Substitutions in a minibinder against the MPN domain of a Rhodobacter capsulatus UPF0758 protein

Target sequence: VLSSWQALLDYCHTAMAHRPTEQFRVLFLDRKNLLIADEEQARGTVDHVPVYPREVVKRALELDASALILVHNHPSGDPTPSQADIAMTDQIRHAAEALGLVLHDHLVIGKGRELSFRAEGLL

Starting binder, 66 residues: QLPKLERLFEKAYKRFIEALEDFKKAAKSKNSESIRKKFKNLKKKIEQYDLVFELLEDAIEEIIRN

All structures and binding effects here were computed, and experiments would be needed to confirm them.

In round 1, L8I/V52I/L55D/D58F loosened the binder's predicted grip on the target. Neither the start nor this variant had a reliable placement, so no contact could explain the drop. The start was kept.

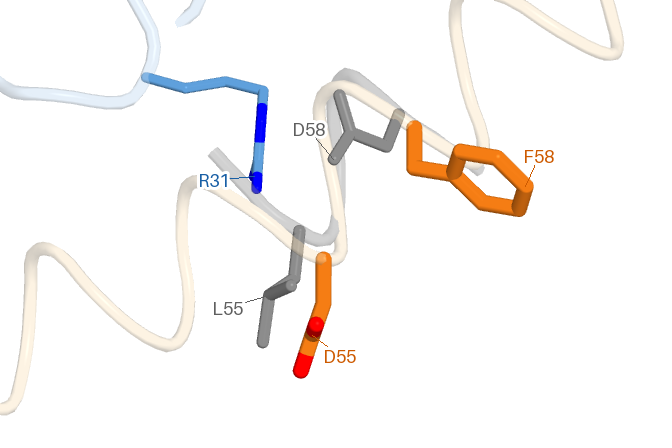
L55D/D58F near target R31, with the old binder laid onto the new pose, old side chains gray, new ones orange and target residues blue. Here and below, any dashes link polar atoms that lie close in one sampled model; the text counts only contacts that most of the models share.

The round 2 variant, Q1N/K44A, was predicted to bind about as tightly as the start. Shortening these side chains, at the N-terminus and in helix 2, left the binding mode unresolved. The start stayed.

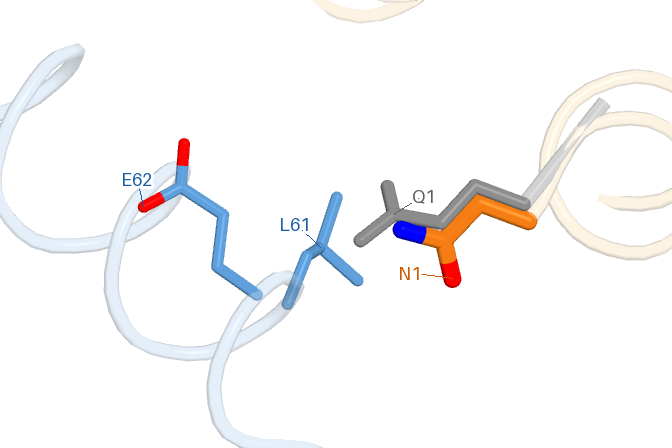
Q1N with target L61 and E62.

Following K45R/L55F in round 3, predicted binding was enhanced, and a defined interface appeared. On binder helix 2, R45 formed a salt bridge with target E97, while F55 lay against target R54, V57, K58, L61 and L99. A broad aromatic ring plausibly suited this patch of hydrophobic residues and long side-chain stems. Neither substitution was tested alone, and both were carried forward.

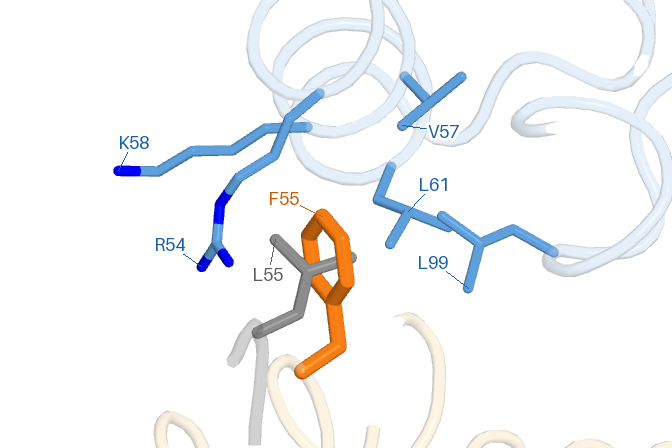
L55F with target R54, V57, K58, L61 and L99.

For E6I/D58E in round 4, the binding outlook was likely neutral. Binder position 6, in helix 1, made no lasting contact either way. The longer E58 reached target R54 and K58, forming salt bridges that D58 had lacked, yet without a net gain. The pair was not adopted.

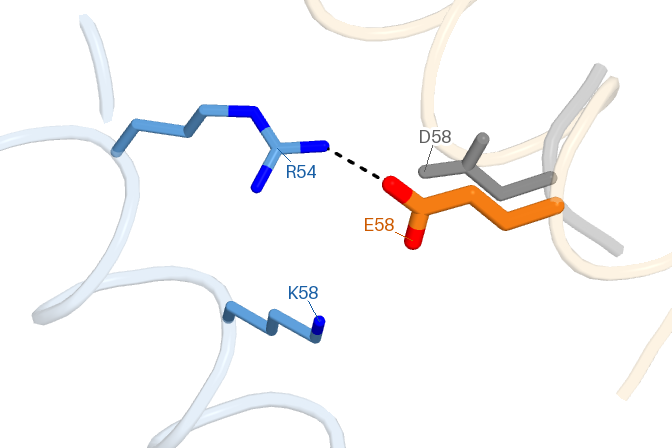
D58E with target R54 and K58.

Round 5 built R45M/V52F/E54D/F55E from the best design so far and gave a much weaker predicted binder, with no dependable pose. It removed the charge that paired with target E97, enlarged the valine resting on target A98 and shortened the acid bridging to target R54. It also put a carboxylate in place of the F55 ring, probably a poor match for that largely nonpolar patch. The variant was dropped.

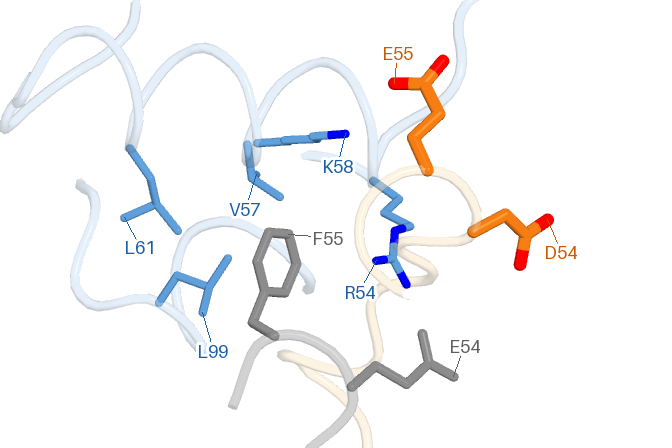
F55E/E54D laid onto the earlier pose, with target R54, V57, K58, L61 and L99.

Once R45A/E54Q/F55V/D58N was introduced in round 6, the design became a far weaker binder in the model and could no longer be placed. Binder positions 45 and 54 lost the charges behind their salt bridges, and valine offered much less surface than phenylalanine. D58 had held no stable contact. None was kept.

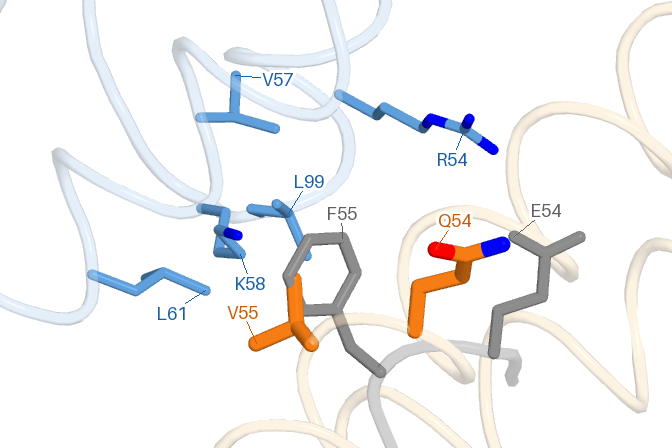
F55V/E54Q with target R54, V57, K58, L61 and L99.

In round 7, R15Y/R45F sharply loosened the predicted grip and was discarded. Both binder arginines, one on each helix, had paired with target E97. Aromatic rings could not supply that charge, which may explain why the pose became uncertain even with F55 present.

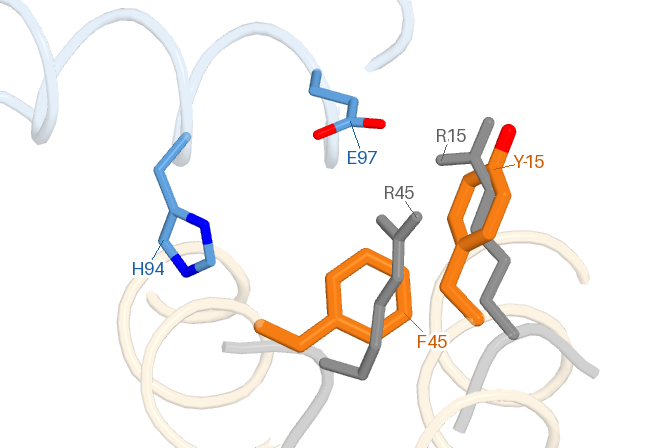
R15Y/R45F laid onto the earlier pose, with target H94 and E97.

The round 8 variant, L8P/K44R/D58Y, was predicted to bind far less tightly than the best design so far, and was rejected. Binder L8 had touched target L99, while K44 had bridged to target D90 and leaned on H94. D58 had no regular partner. Proline likely disturbed helix 1, though without a credible pose the effects could not be separated.

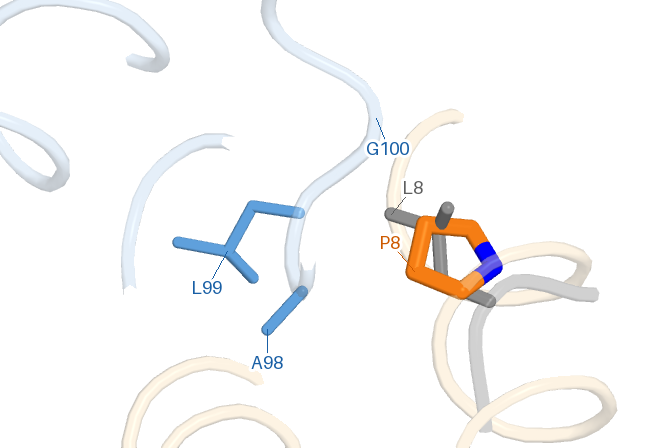
L8P with target A98, L99 and G100.

Following V52I/F55P in round 9, computed binding was greatly reduced and the pose became unreliable. Isoleucine added bulk where binder V52 had met target A98. Proline, probably the harsher change, removed the F55 ring and a backbone hydrogen-bond donor within helix 2. Neither was retained.

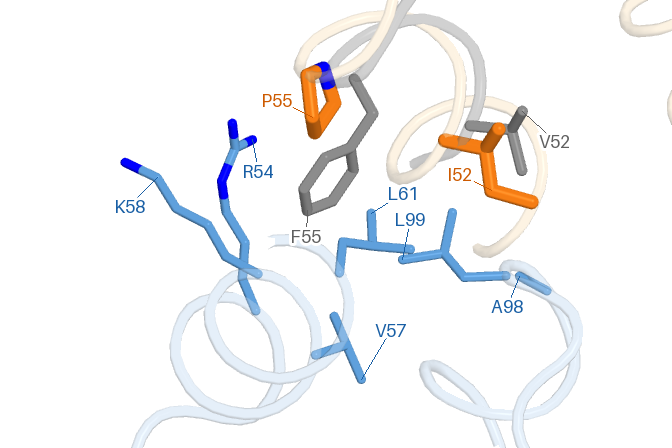
F55P/V52I laid onto the earlier pose, with target R54, V57, K58, L61, A98 and L99.

For L5F/Q48I/F55I in round 10, the predicted binding outlook was strongly negative, with no settled placement. Binder L5 had only grazed target L99. Q48, however, had hydrogen-bonded to target E97 and to H94, including its backbone, while resting on A98. Isoleucine could neither make those bonds nor reproduce the flat face of F55. The set was left behind.

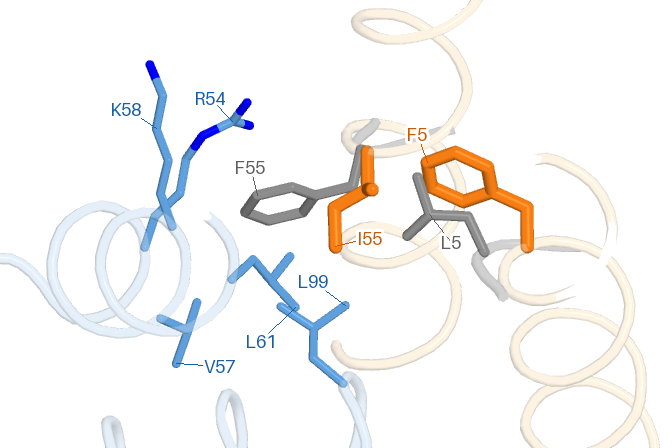
F55I/L5F laid onto the earlier pose, with target R54, V57, K58, L61 and L99.

Round 11 built Q48F/E54K from the best design so far and yielded a much weaker predicted binder, which was set aside. Phenylalanine lacked the hydrogen-bonding amide of Q48, and lysine put a positive charge where the binder had paired with target R54. Either could have cost the design its well-defined pose.

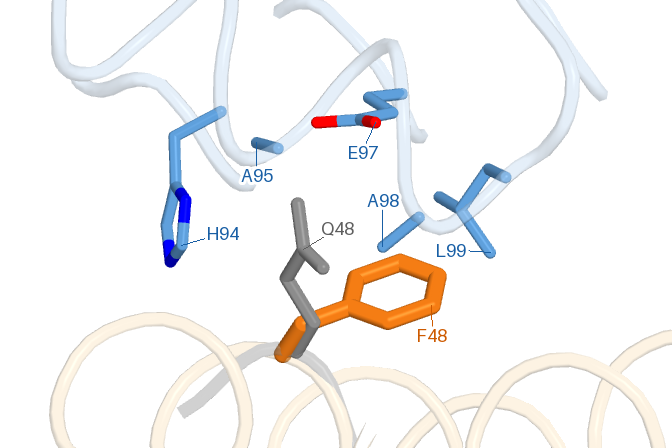
Q48F laid onto the earlier pose, with target H94, A95, E97, A98 and L99.

Once E47M/L51Y/E54M/F55Y was introduced in round 12, predicted binding became far weaker and the placement doubtful. Binder E47 had no lasting contact, but L51 had sat against the small target A95, where tyrosine may have been too large. Methionine gave up the bridge to target R54, and Y55 added a hydroxyl at the nonpolar patch. None went forward.

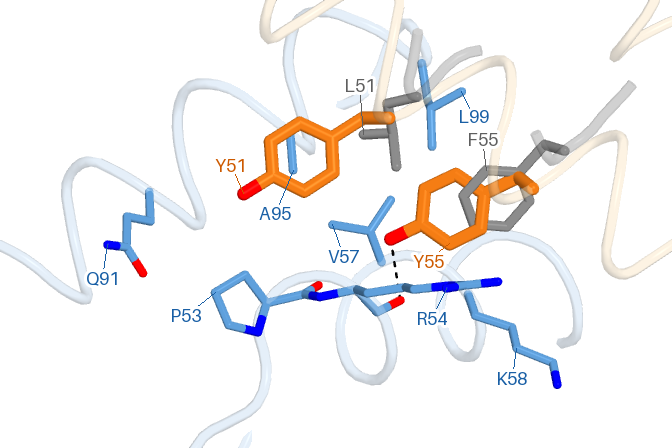
F55Y/L51Y with target P53, R54, V57, K58, Q91, A95 and L99.

In round 13, L8P/Q48R greatly loosened the modelled grip, leaving no trustworthy pose, and was dropped. Arginine might have seemed a match for target E97, but it was longer than Q48 and may not have fitted beside target H94 and A98. The accompanying proline, replacing the leucine on target L99, prevented a separate verdict.

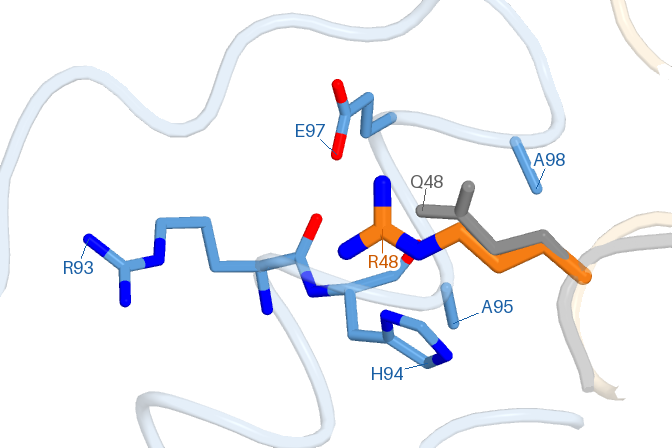
Q48R laid onto the earlier pose, with target R93, H94, A95, E97 and A98.

The round 14 variant, E10K/K11I/D58E, was predicted to bind more tightly than the best design so far and replaced it. Binder positions 10 and 11 made no steady contact before or after. E58 gained a salt bridge with target R54, and binder L51 now also packed against that arginine, while binder R15 lost its bridge to target E97. Since D58E had brought no gain alongside E6I in round 4, the new bridge did not clearly explain the improvement.

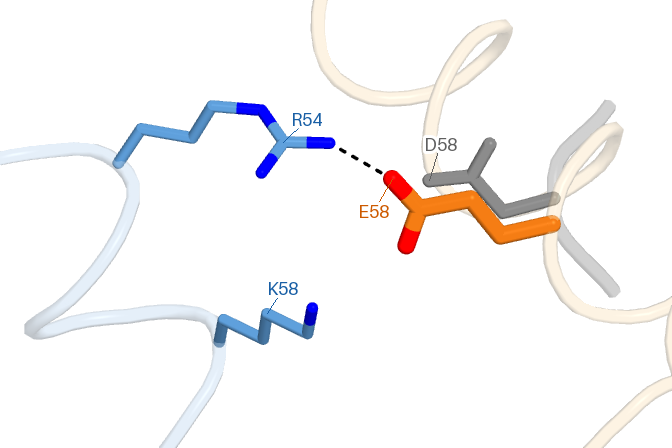
D58E with target R54 and K58.

Following Q1W/K44H in round 15, predicted binding was greatly reduced and the pose was again unclear. Binder Q1 had brushed target L61, and K44 had packed against and hydrogen-bonded to target H94. Either rigid ring may have fitted poorly where a flexible chain had been. Both were discarded.

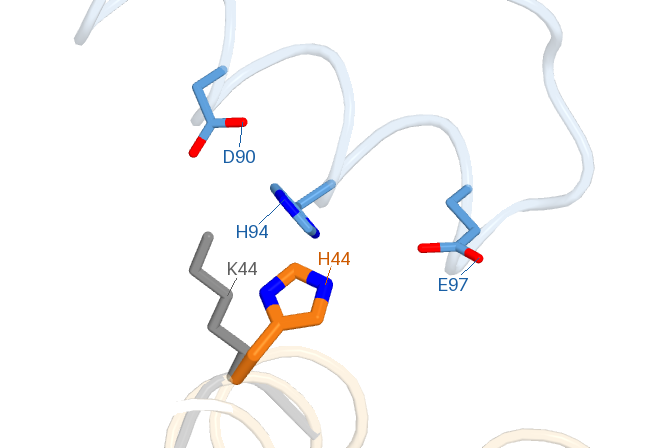
K44H laid onto the earlier pose, with target D90, H94 and E97.

For Q1M/E54G in round 16, the binding outlook was likely positive, and both were carried forward. Binder M1 packed against target L61, which glutamine had scarcely reached, plausibly because its flexible nonpolar chain suited the leucine. G54 gave up the salt bridge to target R54 and kept only a glancing contact. That bridge was therefore dispensable here, perhaps because binder E58 now engaged the same arginine.

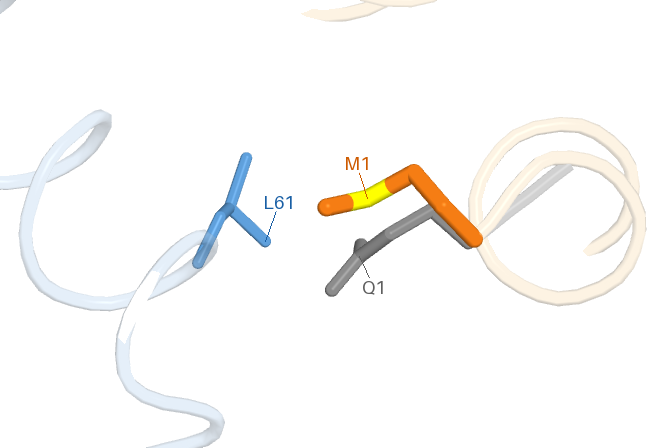
Q1M with target L61.

Round 17 built E6I/F9L/A27K/K44V from the best design so far and gave a stronger predicted binder, which was kept. Binder positions 6, 9 and 27, all in helix 1, had no persistent target contact before or after. V44 packed on target H94 as lysine had, so that contact needed no charge, and binder K4 lost a salt bridge to target D64. These contacts did not account for the gain.

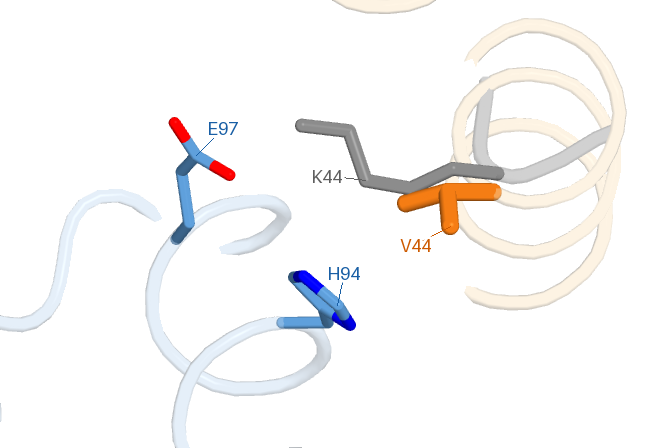
K44V with target H94 and E97.

The round 17 design was the overall best, with a confidently modelled interface and far better predicted binding than the start. It carried Q1M/E6I/F9L/E10K/K11I/A27K/K44V/K45R/E54G/L55F/D58E.

Final sequence: MLPKLIRLLKIAYKRFIEALEDFKKAKKSKNSESIRKKFKNLKVRIEQYDLVFGFLEEAIEEIIRN

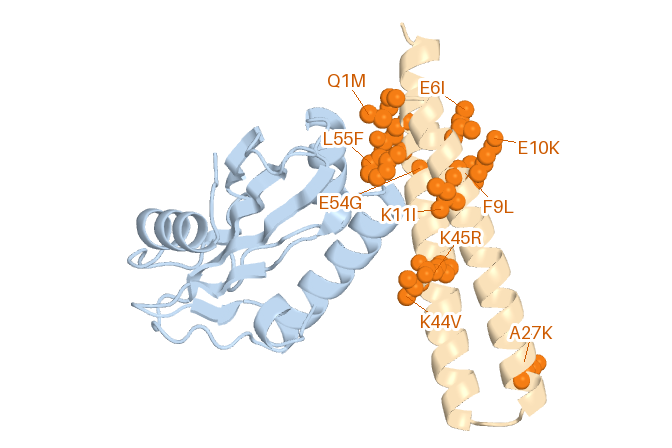
The final complex, with the target pale blue, the binder pale orange and side chains that differ from the start as orange spheres.

For this target, the predictions favored an interface carried mainly by binder helix 2. They favored phenylalanine at 55 against target R54, V57, K58, L61 and L99, arginine at 45 opposite target E97, and glutamine at 48 to hydrogen-bond with target E97 and the H94 backbone. Modest aliphatic side chains filled in around these, with V44 on target H94, L51 on target R54 and A95, and V52 on target A98. Binder M1 and L8 added nonpolar contacts with target L61 and L99, respectively, and glutamate at 58 complemented target R54 and K58. The salt bridges from binder positions 4, 15 and 54 could be given up.

The predictions disfavored variants that replaced F55, R45 or Q48, put proline in a helix, or placed aromatic rings at binder positions 1, 44, 51 or 52. Every round combined substitutions, so these preferences are inferences from groups of changes.